The target is translation initiation factor IF-3.

Target sequence: MPREYRINKLIKAREVLVIDETGTQLGTMNTNEAVKLATDKELDLVEVAAASSPPVCRILDYGKFRYHNTRKERESKKDQKSKNSNVLKEVRFKPRIGEHDKMAKIRKVQSLLASGSKVKVSVMFRGREITHPETGMAVLKSVADEIANQAAMDKRPGFEGRFLTMTLSPVKNKVTSSTTEI

Starting binder: GEEEESEEEEEERRRMREFYEKFYEEMEKMFEKNAGNPAATKFLEEFMEWFEEFYKYFMKLAQ

Co-folded model of the target and the binder:
């Protein structure tokens, strides 16, 4: 199961144990102070061990951190793909995607759903684009508007580092299905 | 103390409120368009729940 990391302002704990970008333990401090430390260095505060008391956070570039973890997950998907009949497809968007390109990718999502595939819809943020997540939310809304009647939400929207993702499952026709049996 | 909000912080809050209001209006139209389709309605409810959690969290941090 992929881990969801809380970052920066999304961290709920009041106090966190902080490890800086060099690996030096800075000790326990107020979360707001820790976020400021990371932001002053133009880095992120990432809650890497939420179950600890206090939770452990690292100051790091979350984009790089997520890139390495995503690469490992892709290799695992290749192995699972060879074993499963239903292949998870992915369609990626930019947060500031132009209307023509957006509709073309939405039509691809629709085609994949119609063929019976699960589809992972991702919005990839670069650099400081992540400070304006509403741009990716608007993209996901456009997708939802076009596919709500042909998809079920397999995984709710969420951030995986620089990616805002949701996973869709195909839904059978809009008319009465006479062949659905469990 | 940082009791004074910068003009940039106030403008960002205003943009988020406007974004939320427009987003909500569009979602209402999408719910109306898909009325009578339970699967589509469930999809839109889950999508809207995620958005509301995000907006609430963002607005609390801006206080």
């Amino acid at each position: 199961m992929p881990r969801e990391y809380r970052i920066n302002k999304l961290i709920k704990a009041r106090e966190v144990l902080v490890i800086d970008e060099t690996g030096t333990q800075l000790g326990t401090m107020n979360t707001n102070e820790a976020v400021k430390l990371a932001t002053d260095k133009e880095l992120d505060l990432v809650e890497v061990a939420a179950a600890s008391s206090p939770p452990v956070c690292r100051i790091l570039d979350y984009g790089k951190f997520r890139y390495h973890n995503t690469r490992k997950e892709r290799e695992s998907k290749k192995d699972q793909k060879s074993k499963n009949s239903n292949v998870l497809k992915e369609v990626r968007f930019k947060p500031r995607i132009g209307e023509h390109d957006k509709m073309a990718k939405i039509r691809k999502v629709q085609s994949l759903l119609a063929s019976g595939s699960k589809v992972k819809v991702s919005v990839m943020f670069r650099g400081r684009e992540i400070t304006h997540p509403e741009t990716g939310m608007a993209v996901l809304k456009s997708v939802a508007d076009e596919i709500a009647n042909q998809a079920a939400m397999d995984k709710r929207p969420g951030f995986e580092g620089r990616f805002l993702t949701m996973t869709l499952s195909p839904v059978k026709n809009k008319v009465t299905s006479s062949t659905t049996e469990i | 103390g940082e009791e004074e909000e910068s003009e940039e912080e106030e403008e960002e809050r205003r943009r988020m409120r406007e974004f939320y209001e427009k987003f909500y209006e569009e979602m209402e139209k999408m719910f109306e368009k898909n009325a009578g389709n339970p699967a589509a309605t469930k999809f839109l409810e889950e999508f809207m729940e995620w958005f509301e959690e995000f907006y609430k969290y963002f607005m609390k941090l801006a206080q």

All structures and binding outcomes here are computational estimates, and none has been measured.

The first mutant is M27D/A40L, made on the starting binder, our initial template. Met27 rests against the target's Lys141, and Ala40 against its Ala148 and Asn149. The pair is likely to be highly detrimental to binding, and the template stays. No reliable bound structure emerges. Leucine may crowd a spot that suits alanine, or aspartate may be a poor stand-in for a greasy side chain, but the two cannot be separated.

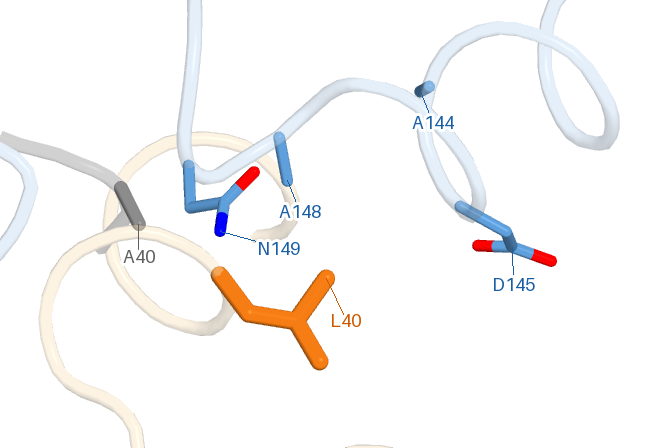
A40L near the target's Ala148 and Asn149, with the old side chain in gray, the new one in orange and target residues in blue. Each close-up shows one of several predicted models, with close polar atoms joined by dashes; only those that persist from model to model count as bonds in the text.

E46A trims a glutamate on the binder's second helix that only grazes the target's Met153. Predicted binding holds steady, so Glu46 stays. The binder shifts and alanine settles against Met153, with no evident net benefit.

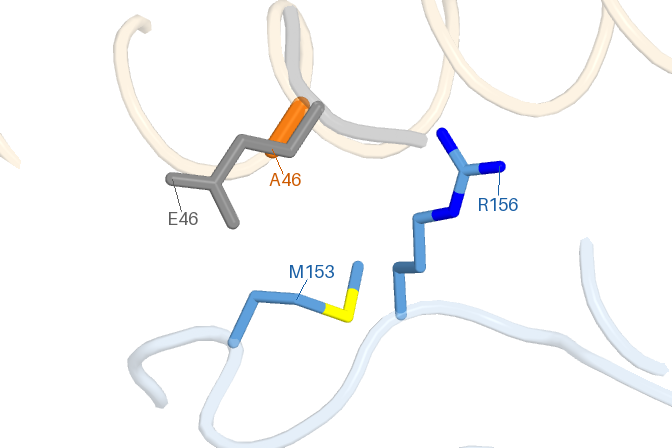
E46A with the target's Met153 and Arg156.

L61G removes a side chain near the binder's C-terminus that has no lasting contact with the target. On this prediction, it would make binding stronger, and the mutant becomes the template. Glycine makes no contact either, but the binder repositions: its Arg15, Met16 and Phe19 now reach the target's His132, Met137 and Ala138, respectively. The benefit is probably indirect, coming from how the first helix sits.

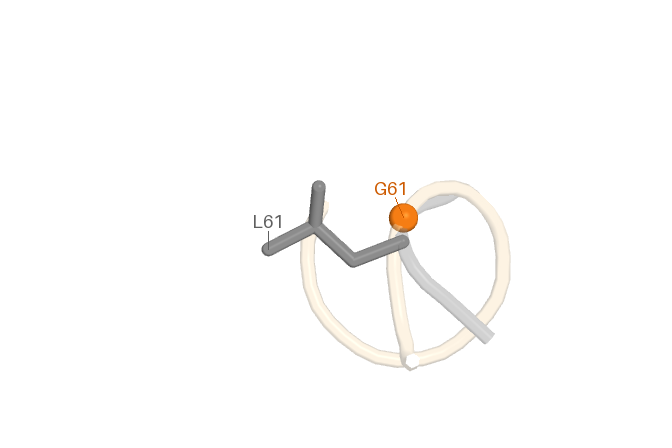
L61G, with the old binder overlaid on the new pose and no target residue close enough to draw.

In E12I/E45R, Glu12 starts out brushing the target's Thr131, while Glu45 has no stable partner. The mutant's predicted association is on par with the template's, and neither substitution is kept. Ile12 still only brushes Thr131 and Arg45 finds nothing, consistent with both sitting at or beyond the interface's edge.

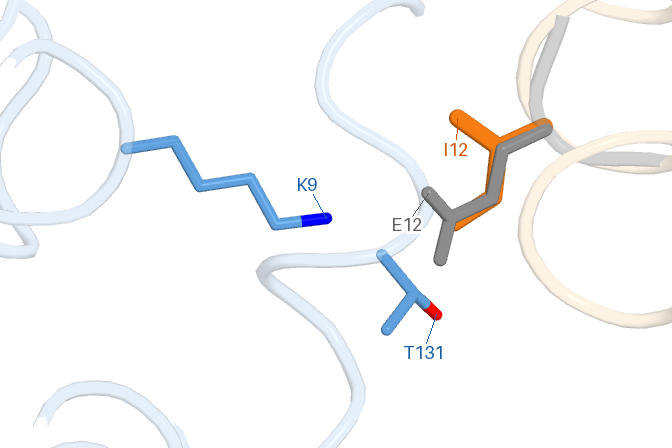
E12I near the target's Lys9 and Thr131, with the old binder overlaid on the new pose.

F54V shrinks a ring that lies against the target's Met137 and Phe159. This variant performs worse than the template in the model and is dropped. Valine keeps Met137 but loses Phe159, suggesting that it is too short to reach both in this arrangement.

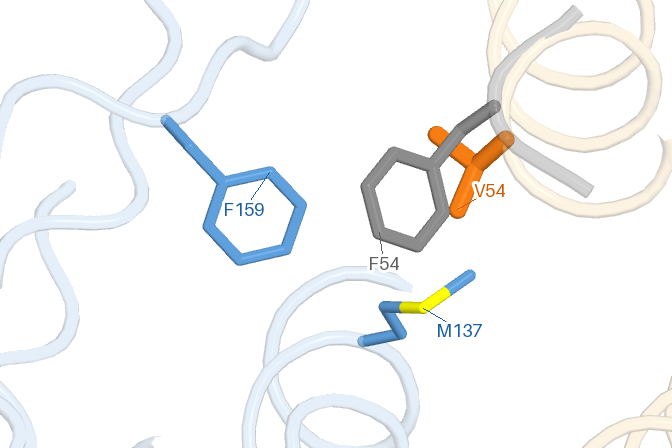
F54V with the target's Met137 and Phe159.

W50G strips out a tryptophan that touches the target's Met137, Pro157, Gly158, Phe159 and Leu164 and hydrogen-bonds to the Pro157 backbone. The substitution is likely beneficial for binding, and it joins the template. Glycine barely meets the target's Arg156 and Pro157, but the binder's Glu46 gains a salt bridge to Arg156, and its Tyr20 reaches Met137. For all its contacts, the bulky ring may have kept neighboring residues from seating well.

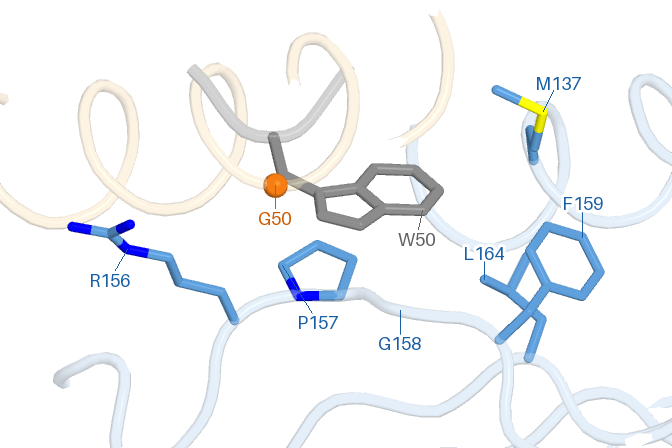
W50G with the target's Met137, Arg156, Pro157, Phe159 and Leu164.

F54V now returns on the Gly50 template, where Phe54 still touches the target's Met137 and Phe159. Predicted binding stays level, and Phe54 is retained. Valine holds both partners this time, although the binder's Tyr20 loses Met137. Removing the nearby tryptophan may let a shorter side chain do the job, so a substitution's cost can depend on its neighbors.

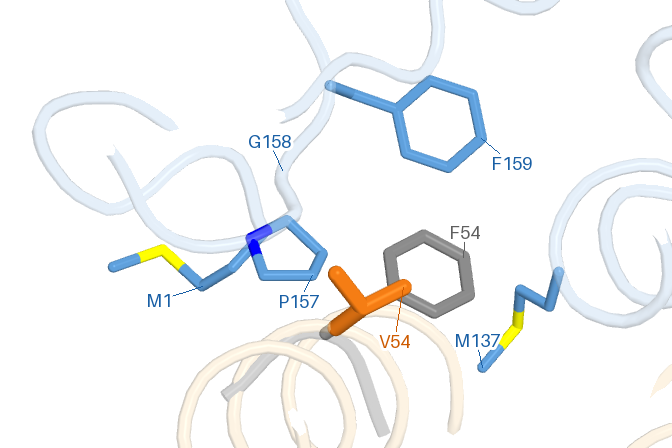
F54V near the target's Met137, Pro157 and Phe159, with the old binder overlaid on the new pose.

M30H replaces a methionine lying across the target's Ala144 and Asp145. The prediction is for much weaker binding, and the mutant is discarded. Histidine hydrogen-bonds to Asp145 but gives up Ala144, and the binder's Lys33 loses its salt bridge to Asp145. A rigid, polar ring seems a poor trade for a flexible, nonpolar chain here, even with a new hydrogen bond.

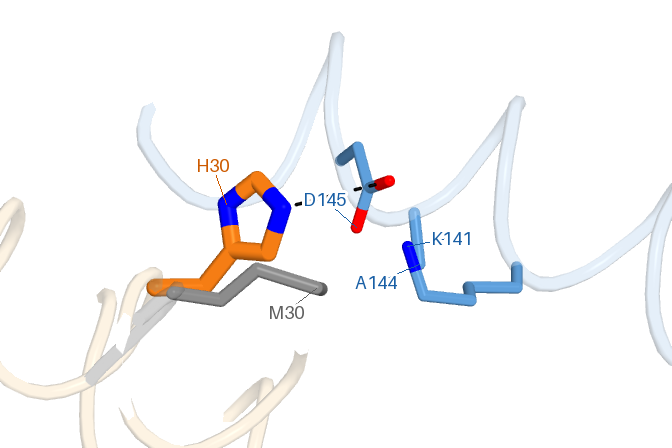
M30H with the target's Lys141, Ala144 and Asp145.

Next comes F19L/N37D/G50A/E53D. Phe19 covers the target's Glu134, Met137 and Ala138. Asn37 grazes its Asn149, Gly50 grazes its Arg156 and Pro157, and Glu53 has no steady contact. The modelled association is strongly disfavored, leaving the template unchanged. Ala50 meets both its neighbors more fully and Asp53 forms a salt bridge with Arg156, but Leu19 keeps only Glu134, and the binder's Glu12 and Arg15 lose contacts. A loosened first helix is a plausible cause, though no single substitution can be blamed.

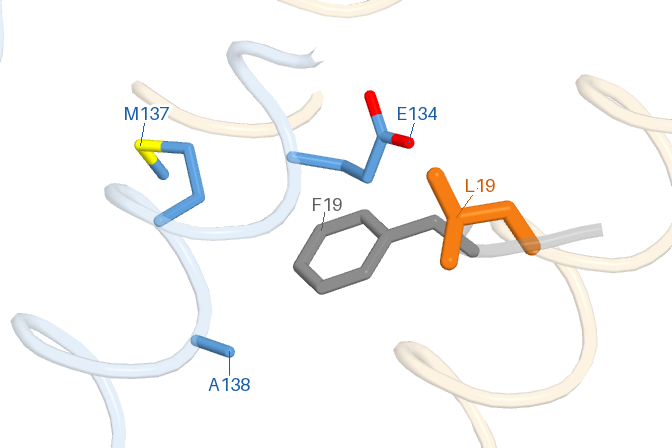
F19L with the target's Glu134, Met137 and Ala138.

E53R reverses the charge of that unpartnered glutamate. The variant performs on par with the template in the model and is not kept. Arg53 lands near the target's Arg156, where like charges might repel, but flexible side chains at an exposed edge can probably accommodate this.

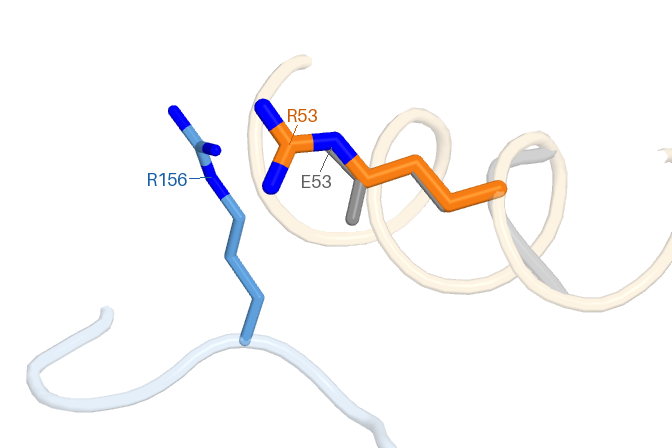
E53R near the target's Arg156, with the old binder overlaid on the new pose.

E8D/R15K/E49S/F58Y involves three salt bridges, from the binder's Glu8, Arg15 and Glu49 to the target's Arg128, Glu134 and Arg156, respectively. Arg15 also touches the target's His132 and hydrogen-bonds to its Thr131 backbone, while Phe58 skims its Pro133. The set is likely detrimental to binding and is left behind. Asp8 and Lys15 have no steady contacts, Ser49 offers only a hydrogen bond to Arg156, and Tyr58 still skims Pro133. The lost bridges may together explain the decline. Keeping a charge does not guarantee keeping its partner.

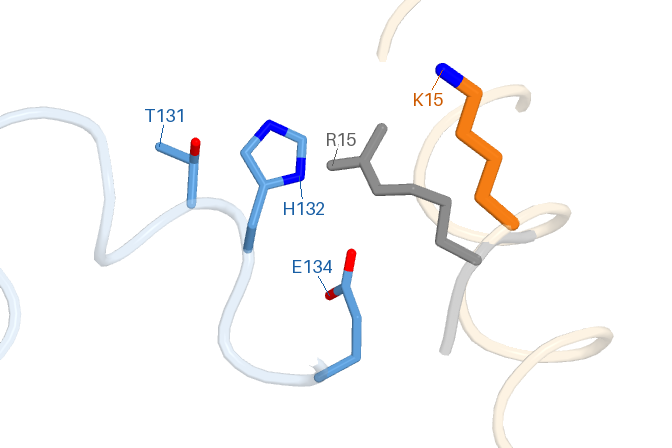
R15K with the target's Thr131, His132 and Glu134.

In E12I/F51M, Glu12 begins against the target's Thr131, and Phe51 against its Met137, Leu140 and Pro157. Predicted binding improves, and both substitutions enter the template. Ile12 adds the target's Pro133, while Met51 keeps all three partners. The binder's Phe54 also gains the target's Phe125 and Leu164, and its Tyr57 gains Phe159. Pliable methionine may let the second helix settle, and isoleucine suits a proline surface, but neither is tested alone.

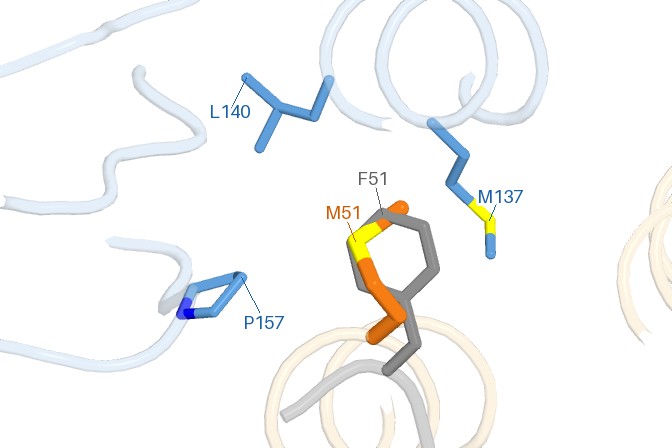
F51M with the target's Met137, Leu140 and Pro157.

Y24K/E26D/F54V/F58V changes both helices. Tyr24 has no stable contact, and Glu26 packs and pairs with the target's Lys141. Phe54 touches the target's Phe125, Pro133, Met137, Phe159 and Leu164, and Phe58 its Ile130, Pro133 and Phe159. On this prediction, the set would strengthen binding, so all four are carried forward. Lys24 stays free and Asp26 preserves the salt bridge. Val54 sits against Met137, Pro157, Phe159 and Leu164, while Val58 keeps only Pro133. Smaller side chains may fit together better here, though the thinner contacts do not explain the gain, and the credit belongs to the set.

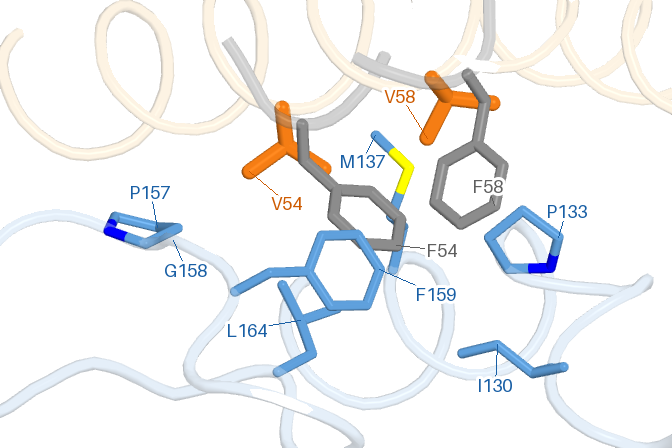
F54V and F58V with the target's Ile130, Pro133, Met137, Pro157, Phe159 and Leu164.

E5A/E25K/E32R/V54T alters three glutamates without steady partners, plus the valine just introduced against the target's Met137, Pro157, Phe159 and Leu164. The predicted association matches the template's, and nothing is adopted. The three former glutamate sites remain unengaged. Thr54 keeps Met137 and Phe159, loses Leu164 and hydrogen-bonds to the Pro157 backbone, which may offset burying a hydroxyl.

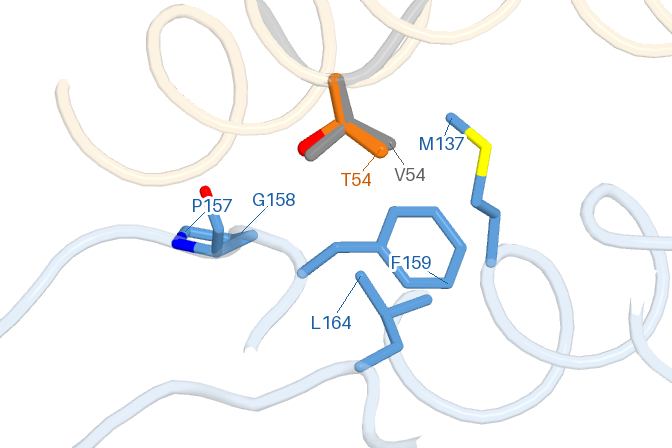
V54T near the target's Met137, Pro157, Phe159 and Leu164, with the old binder overlaid on the new pose.

N34Y enlarges a residue that just reaches the target's Ala148. In the model it performs about as well as the template, so Asn34 stays. Tyrosine lies against the target's Asp145, Ala148 and Asn149 and hydrogen-bonds to the Asp145 backbone. However, the binder's Met30 loses Ala144 and its Arg15 loses packing against Glu134, so gains and losses may cancel.

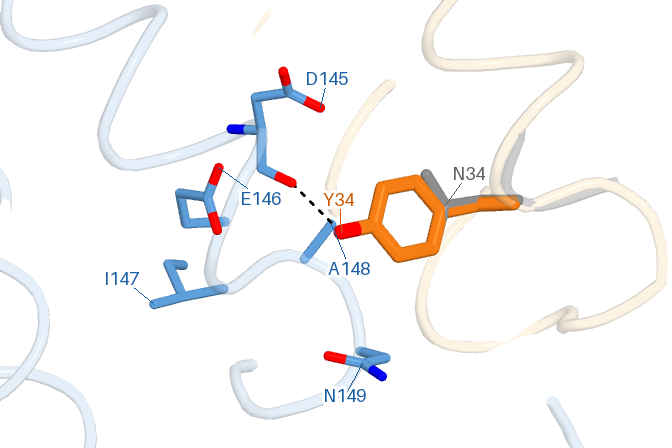
N34Y near the target's Asp145, Ala148 and Asn149, with the old binder overlaid on the new pose.

S6K changes a serine near the binder's N-terminus that makes no lasting target contact. It is likely neutral for binding and is not retained. Lysine finds no partner either, presumably because this position lies outside the interface.

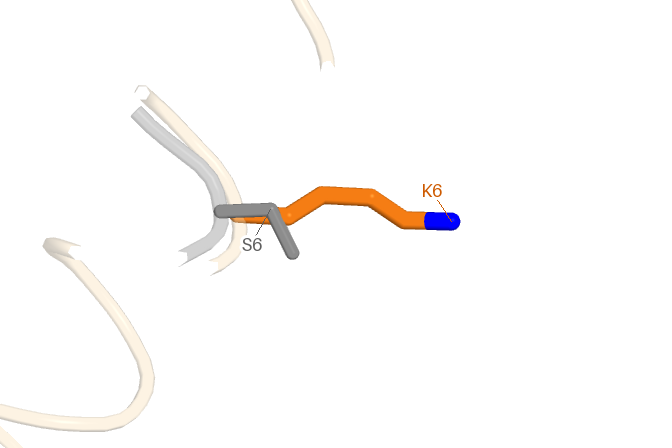
S6K, with no target residue close enough to draw.

F43K replaces a ring nestled among the target's Ala144, Ile147, Ala148, Ala151, Ala152, Met153 and Leu168. Predicted binding deteriorates, and Phe43 stays. Lysine touches only Ala152 and hydrogen-bonds to the Ala148 backbone, while the binder's Met30 and Lys33 lose their hold on the target's Ala144 and Asp145. A charged chain probably cannot fill this nonpolar pocket.

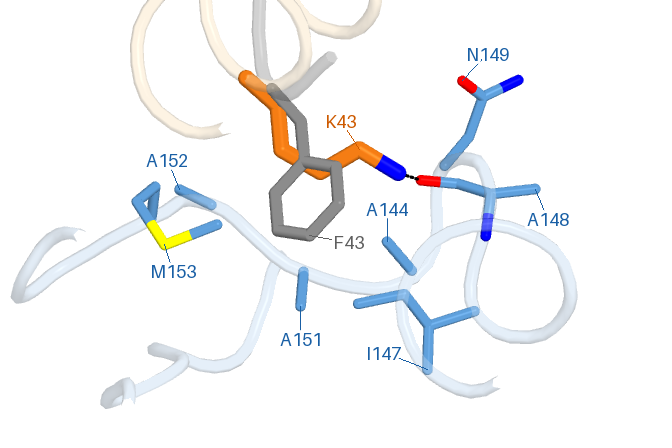
F43K with the target's Ala144, Ile147, Ala148, Ala151, Ala152 and Met153.

The best design overall carries E12I/Y24K/E26D/W50G/F51M/F54V/F58V/L61G. It is predicted to bind far better than the starting binder, with a confidently modelled interface.

Final binder: GEEEESEEEEEIRRRMREFYEKFKEDMEKMFEKNAGNPAATKFLEEFMEGMEEVYKYVMKGAQ

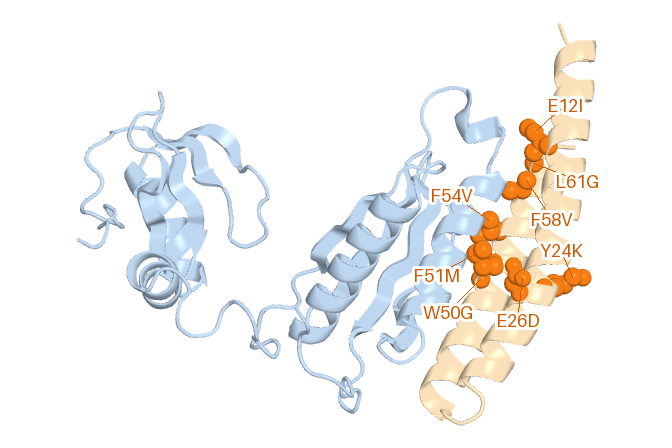
The final complex, with the target in pale blue, the binder in pale orange and side chains that differ from the start as orange spheres.

For this target, the predictions favor a nonpolar core along two binder helices. Phe43 fills the pocket around the target's Ile147, Met153 and Leu168, and Met30 covers its Ala144. These two have the clearest support, since a charged or polar replacement at either weakens predicted binding. The binder's Phe47, against the target's Leu140 and Met166, and Phe19, over its Met137 and Ala138, also look central, though Phe47 is never varied and Phe19 only alongside other changes.

Near the target's Pro133, Met137 and Pro157, the predictions favor less bulk: glycine rather than tryptophan at binder position 50 and, in combination with other substitutions, methionine at 51 and valine at 54 and 58. Valine at 54 is disfavored while Trp50 remains.

Around this core, the favored design pairs its Arg15 with the target's Glu134, Asp26 with Lys141, Lys33 with Asp145, and Glu46 and Glu49 with Arg156. The predictions argue against giving up several such pairs at once or trading nonpolar packing for a lone hydrogen bond, and they show little return from changing charges away from the interface.